Mutations in a minibinder against holo-[acyl-carrier-protein] synthase

The target was holo-[acyl-carrier-protein] synthase from a Dependentiae bacterium, an enzyme that attaches a phosphopantetheine arm to acyl carrier protein. Its site was a largely helical surface where aromatic and aliphatic side chains lay among polar and charged ones. All structures and binding outcomes here were computed, and none was measured experimentally.

Target sequence: MIFGVGIDSVEIKRFSHWRQFSKKTLQRIFSSEEIDYCFITPTKSAERFAVRFAIREAFFKAYSSAFPGKIAPFLTICNQLVLKKTKYGIPYLLINWEQLIKNNNQITSNMRANVSCSHTKNIATAVVILQANLH

Starting binder, 63 residues: MSKWFRLIELIFEYWEKYIKRNKGSKSSSEAEEKFDELLDEIMDEANSGISEEEVIARIKKII

In silico complex, binder last:
Amino acid sequence: MIFGVGIDSVEIKRFSHWRQFSKKTLQRIFSSEEIDYCFITPTKSAERFAVRFAIREAFFKAYSSAFPGKIAPFLTICNQLVLKKTKYGIPYLLINWEQLIKNNNQITSNMRANVSCSHTKNIATAVVILQANLH
Amino acid sequence: MSKWFRLIELIFEYWEKYIKRNKGSKSSSEAEEKFDELLDEIMDEANSGISEEEVIARIKKII
């Protein structure tokens, strides 16, 4: 059963200077692994940051839709997410559900999130779907 | 684009200028603790509406 859906789009150029920020500053939003990936290819840095930020906004929207009245701080949610890729390049979210459960006891152990993301030259877009199985 | 992006953009820009100016200063570690507290406060208040002017005023107090 789907409990929440979030979608977000961000302008890639707004991230063009984020590569110049210190890693410690960026770790308030992104994992170390994600930051390293964004840094590796300078010409793709802005789009990679933009995609990962859009995912966090989309997740926050999906989370807020699923649990009205149980809103966690945005940055608290950001720190529980890592965008990863399978060996075939397919994106998925690694989520610290245990930490999210501490902040919201409506979260069950069978919760999962699915992500899709894409970008044009100018815009990064992400969609997040929160799902759970009924017992 | 969300309200969080613009606020984070402002906070990070002011903060990064400060740490570059004060690289190696011992007083900057005290400012780092205050920065973490400030960032958490502002992100919490973003849901109830905080102006960019108020954000700028608060970060200037710690840098």

The binder's first helix laid Trp4, Phe5, Ile8 and Phe12 against the target's hydrophobic residues, while its Glu16 hydrogen-bonded to target Ser22 and Thr25. The second helix rested Leu39 and Met43 on target Leu75 and paired acidic side chains with target Lys24 and Arg28. This was the initial working design, and each mutant was made from, and compared with, the working design of the time.

The first mutant changed glutamate 13 to phenylalanine, isoleucine 19 to leucine and leucine 39 to asparagine, and was predicted to bind worse. Phe13 could not keep the hydrogen bond to target His17, and the polar Asn39 still met target Leu75 but no longer Arg28. Either loss could have mattered, whereas position 19 hardly reached the target.

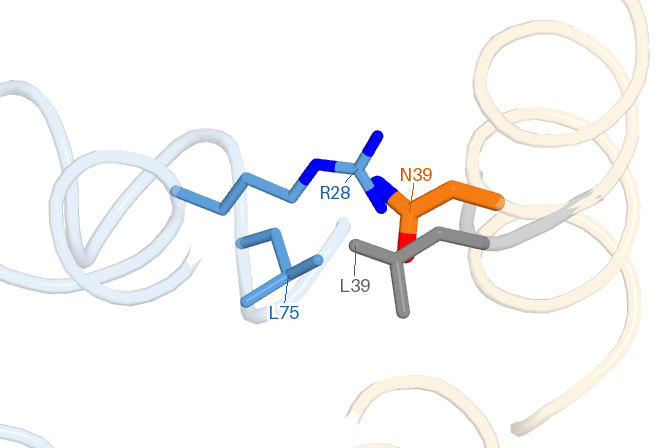
Leucine 39 to asparagine beside target Arg28 and Leu75, with the old side chain in gray, the new one in orange and target residues in blue. In every panel, a dashed line is a polar contact in that particular model; only those that persist from model to model count as bonds in the text.

Changing glutamate 13 to aspartate and leucine 39 to phenylalanine gave a predicted gain. The shorter acid preserved the hydrogen bond to target His17, and Phe39 lay against target Arg28 and Leu75 as leucine had. Binder Phe12 also picked up target Trp18 and Arg28, suggesting a snugger fit. This mutant became the working design.

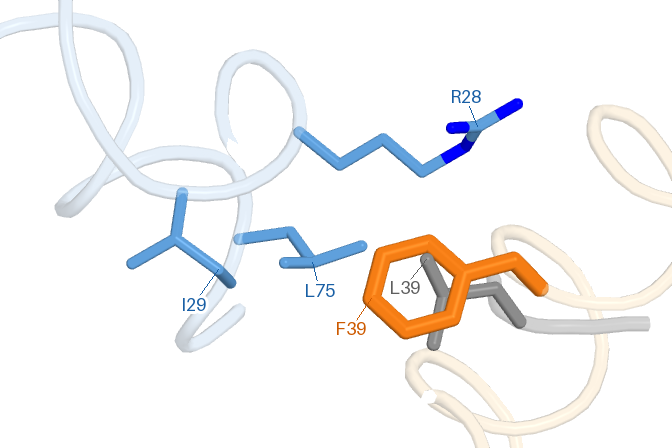
Leucine 39 to phenylalanine, with target Arg28, Ile29 and Leu75.

With glutamate 16 to lysine and methionine 43 to phenylalanine, the modelled interaction became much weaker. Glu16 had hydrogen-bonded to target Thr25 and to both the backbone and side chain of Ser22. Lysine, whose side chain cannot accept hydrogen bonds, bonded to target Gln20 instead. Phe43 reached target Phe74 while binder Ile8 lost it, so either mutation may have contributed.

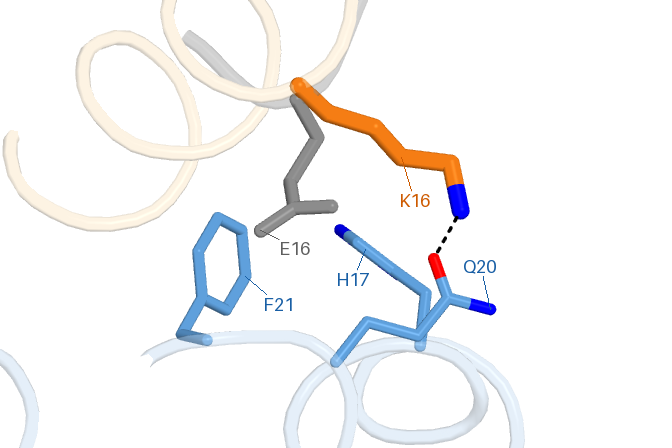
Glutamate 16 to lysine near target His17, Gln20 and Phe21, with the old binder laid onto the new pose.

The combination of tryptophan 4 to methionine, phenylalanine 35 to glutamate and asparagine 47 to glutamate was strongly disfavored by the calculation. Trp4 had spanned target Phe60 and Phe74, but methionine reached only the latter. Glu47 gained a hydrogen bond to the backbone of target Phe74. Position 35 had no stable contact in either form, though a charge there may have disturbed the binder's own packing.

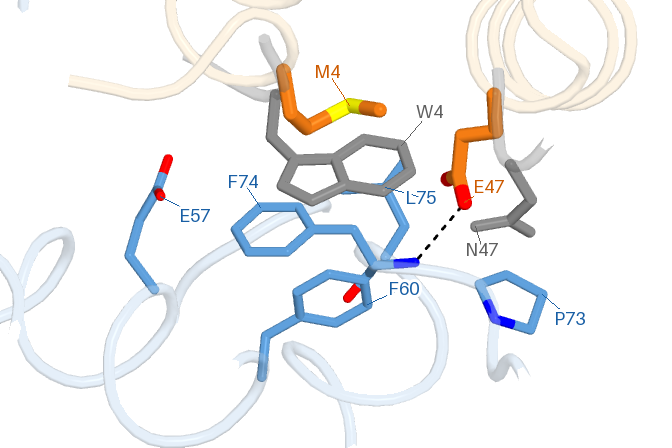
Tryptophan 4 to methionine and asparagine 47 to glutamate, with target Phe60, Pro73 and Phe74.

Mutating glutamate 9 to leucine and phenylalanine 12 to leucine produced a predicted loss. Leu9 exchanged a salt bridge to target Arg14 for packing against Arg14, Trp18 and Phe53, and the binder shifted. Leu12 kept target Trp18 and Phe21 but lost Thr25, Arg28 and Ile29, perhaps because it was too small to cover the same surface as the ring.

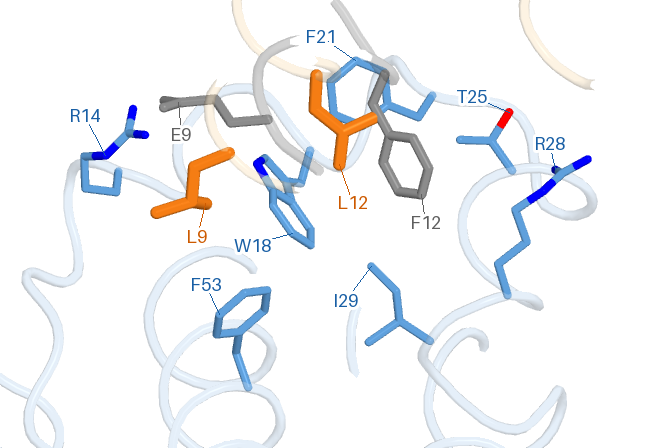
Phenylalanine 12 to leucine and glutamate 9 to leucine, with target Arg14, Trp18, Phe21 and Ile29.

A mutant carrying glutamate 16 to threonine and glutamate 32 to glutamine was predicted to bind far worse. The short Thr16 made none of the hydrogen bonds to target Ser22 and Thr25. Neutral Gln32 bonded to target Thr25 but gave up the salt bridge with Lys24, so two polar anchors disappeared together.

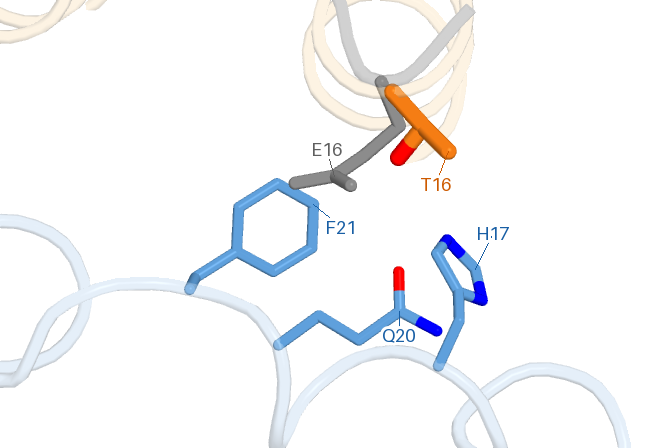
Glutamate 16 to threonine near target His17, Gln20 and Phe21, with the old binder superimposed on the new pose.

Serine 2 to histidine, paired with glutamate 16 to tyrosine, weakened the modelled interaction. His2 lost serine's hydrogen bond to target Glu57. Tyr16 lay against target His17, Gln20 and Phe21, but this packing apparently did not make up for the hydrogen bonds lost at the two positions.

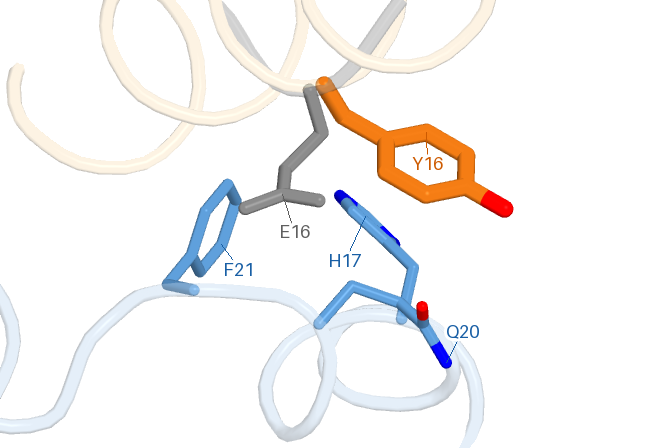
Glutamate 16 to tyrosine near target His17, Gln20 and Phe21, with the old binder overlaid on the new pose.

Changing glutamate 9 to serine, phenylalanine 12 to tyrosine and phenylalanine 39 to alanine brought a large predicted loss. The binder could not be placed reliably, so its new contacts were unknown. Plausibly, alanine left a gap over target Arg28 and Leu75, or the tyrosine hydroxyl fitted poorly among target Trp18, Phe21 and Ile29.

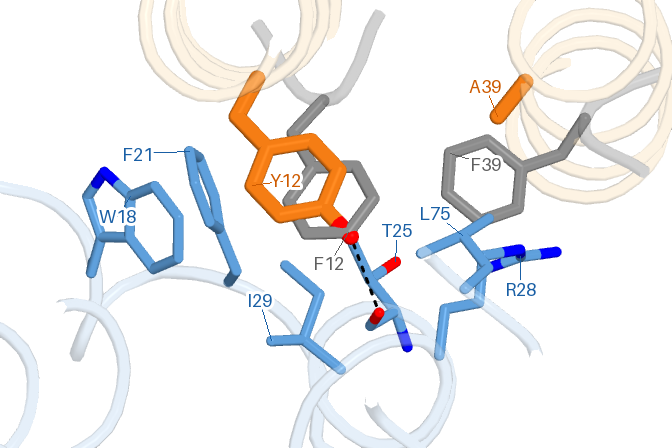
Phenylalanine 12 to tyrosine and phenylalanine 39 to alanine, with target Trp18, Phe21, Arg28 and Leu75.

The mutant with tryptophan 4 to arginine and phenylalanine 5 to leucine was favored by the calculation. Arg4 still lay across target Phe60 and Phe74 and added a salt bridge to Glu57, although binder Ser2 lost its bond to that residue. A long side chain with a positive tip probably suited this mix of rings and an acid. Leu5 retained target Arg14, Phe15, Trp18 and Phe53. Both mutations were carried forward.

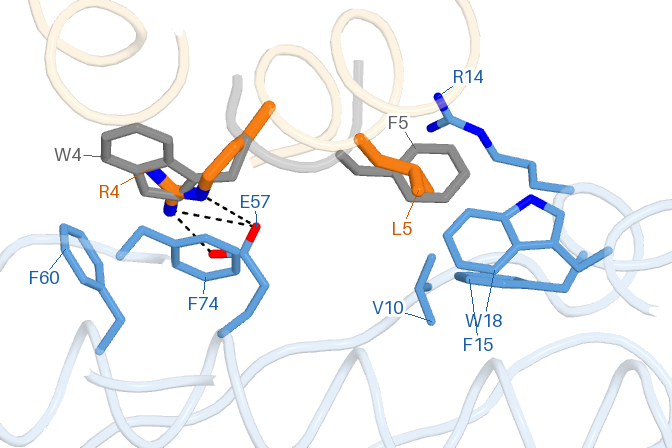
Phenylalanine 5 to leucine and tryptophan 4 to arginine, with target Phe15, Trp18, Glu57, Phe60 and Phe74.

Glutamate 9 to threonine, aspartate 13 to serine and serine 48 to glycine together left predicted binding about the same. Thr9 traded the salt bridge with target Arg14 for a hydrogen bond to Trp18, suggesting that the bridge was dispensable. Position 13 only grazed the target before and after, and position 48 made no lasting contact. The working design was retained.

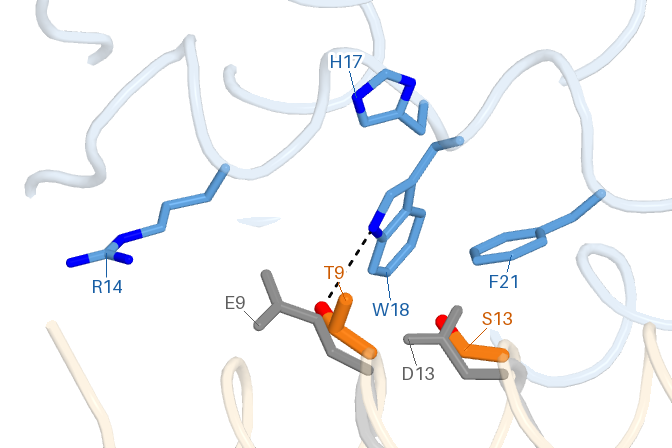
Glutamate 9 to threonine and aspartate 13 to serine, with target Arg14, His17, Trp18 and Phe21.

Mutating lysine 20 to glutamate and aspartate 44 to asparagine made no appreciable difference to the calculation. Both positions sat at the fringe, near target Gln20 and Pro73 respectively, where charge seemed to matter little. Neither mutation was kept.

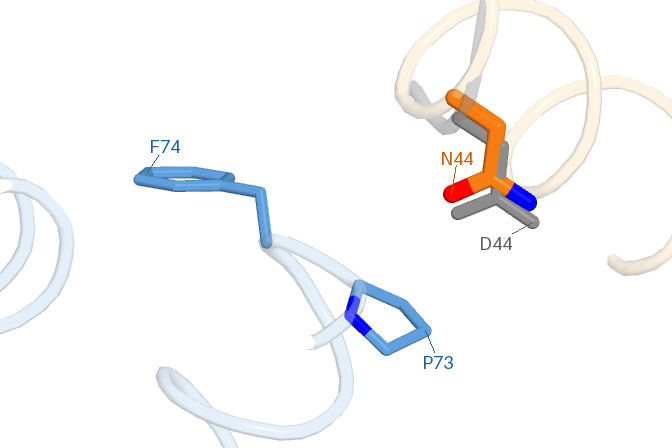
Aspartate 44 to asparagine, with target Pro73 and Phe74.

With arginine 6 to proline, phenylalanine 12 to methionine and methionine 43 to phenylalanine, the design was predicted to bind much worse. Met12 lost target Ile29, as did binder Phe39, while Phe43 simply kept target Leu75. Position 6 remained marginal to the interface, but proline lacks a backbone amide hydrogen and may have strained the first helix.

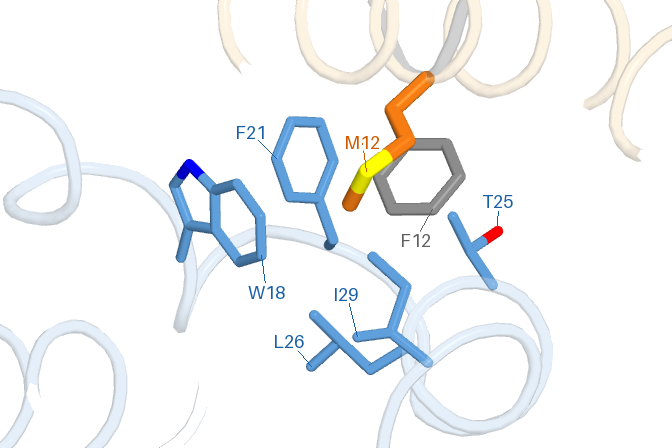
Phenylalanine 12 to methionine, with target Trp18, Phe21, Thr25 and Ile29.

Arginine 6 to glutamine, glutamate 9 to threonine and aspartate 40 to glutamate jointly strengthened the modelled interaction. The contacts did not readily explain this, since all three new residues only brushed the target and the salt bridge to target Arg14 was lost. Elsewhere, binder Asp13 and Glu32 gained packing against target Phe21 and Lys24, respectively. Removing a positive charge near target Arg14 may also have helped. This mutant became the working design.

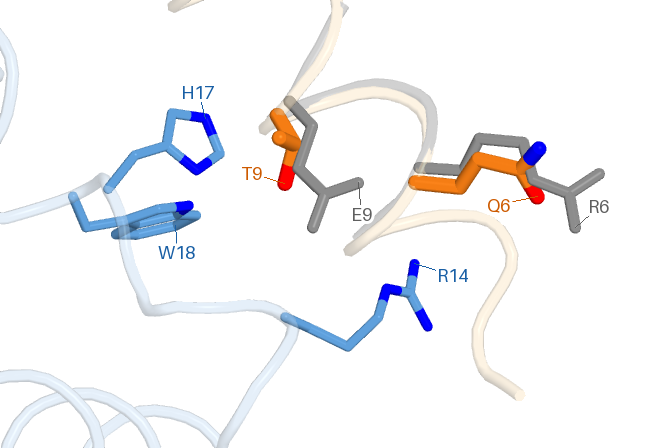
Glutamate 9 to threonine and arginine 6 to glutamine, with target Arg14, His17 and Trp18.

The set of arginine 4 to phenylalanine, isoleucine 8 to tryptophan and methionine 43 to leucine was heavily disfavored by the calculation. Phe4 lost both the salt bridge to target Glu57 and the packing against Phe60 and Phe74, and Leu43 no longer held target Leu75. The bulky Trp8 reached target Ile29, Phe74 and Leu75 while leaving Trp18, and may have displaced its neighbors.

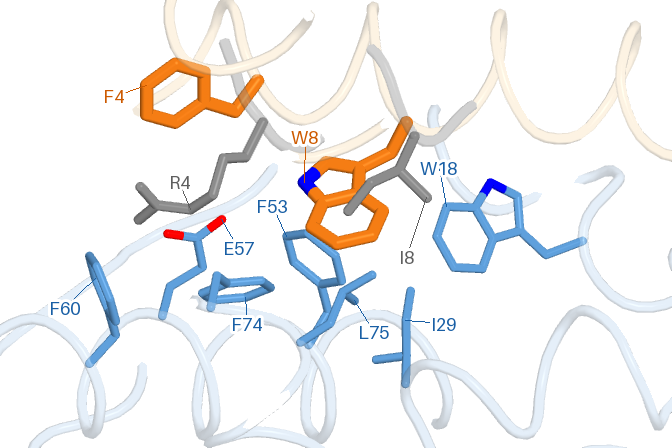
Isoleucine 8 to tryptophan and arginine 4 to phenylalanine, with target Ile29, Phe53, Glu57, Phe60 and Phe74.

Changing alanine 31 to glutamate and serine 48 to leucine was essentially neutral in the prediction. Neither of these second-helix positions engaged the target consistently before or after, and the working design stood.

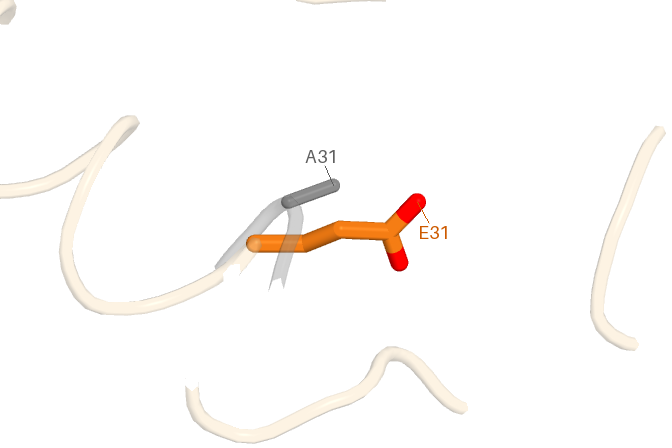
Alanine 31 to glutamate, with no target residue near enough to be drawn.

Leucine 5 to isoleucine, aspartate 13 to glycine and glutamate 16 to arginine left the modelled interaction about as strong as before. Ile5 exchanged target Trp18 for Val10, and Gly13 lost the hydrogen bond to target His17. Arg16 left target Ser22 and Thr25 to bond with the backbone of Gln20, while binder Ser2 gained a backbone hydrogen bond to target Arg14. The new contacts may have offset the losses, so Glu16 was evidently replaceable in this setting. The mutations were not adopted.

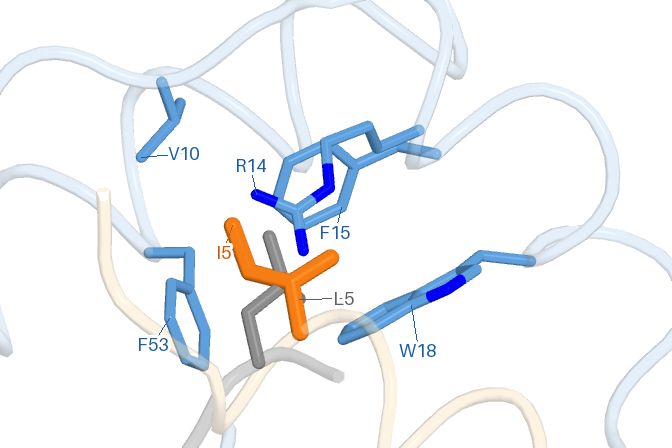
Leucine 5 to isoleucine, with target Val10, Arg14, Phe15, Trp18 and Phe53.

The best design overall therefore differed from the start in carrying Arg4, Leu5, Gln6, Thr9, Asp13, Phe39 and Glu40. It was predicted to bind far better than the starting binder, and its interface was modelled with confidence.

Final binder: MSKRLQLITLIFDYWEKYIKRNKGSKSSSEAEEKFDELFEEIMDEANSGISEEEVIARIKKII

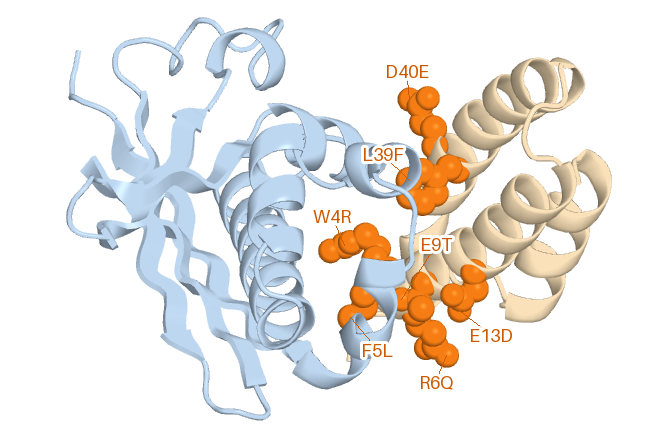
The whole final complex, with the target in pale blue, the binder in pale orange and side chains that differ from the start as orange spheres.

Because mutations always came in groups, preferences at single positions remained inferences. On the binder's first helix, the predictions favored arginine at 4 against target Glu57, Phe60 and Phe74, medium-sized aliphatic residues at 5 and 8 against target Trp18 and Phe53, and phenylalanine at 12 reaching from target Trp18 to Ile29. They also favored hydrogen-bond acceptors, with aspartate at 13 for target His17 and glutamate at 16 for target Ser22 and Thr25, although one mutant with glycine and arginine there did about as well. On the second helix, they favored phenylalanine at 39 and methionine at 43 over target Leu75, with acids retained at 32 and 36 facing target Lys24 and Arg28.

The predictions disfavored mutants that replaced binder Phe12 or Met43, made position 39 small or polar, or put methionine or phenylalanine at 4, proline at 6, tryptophan at 8, glutamate at 35, or lysine, threonine or tyrosine at 16. Changes at the peripheral binder positions 20, 31, 44 and 48 made little predicted difference.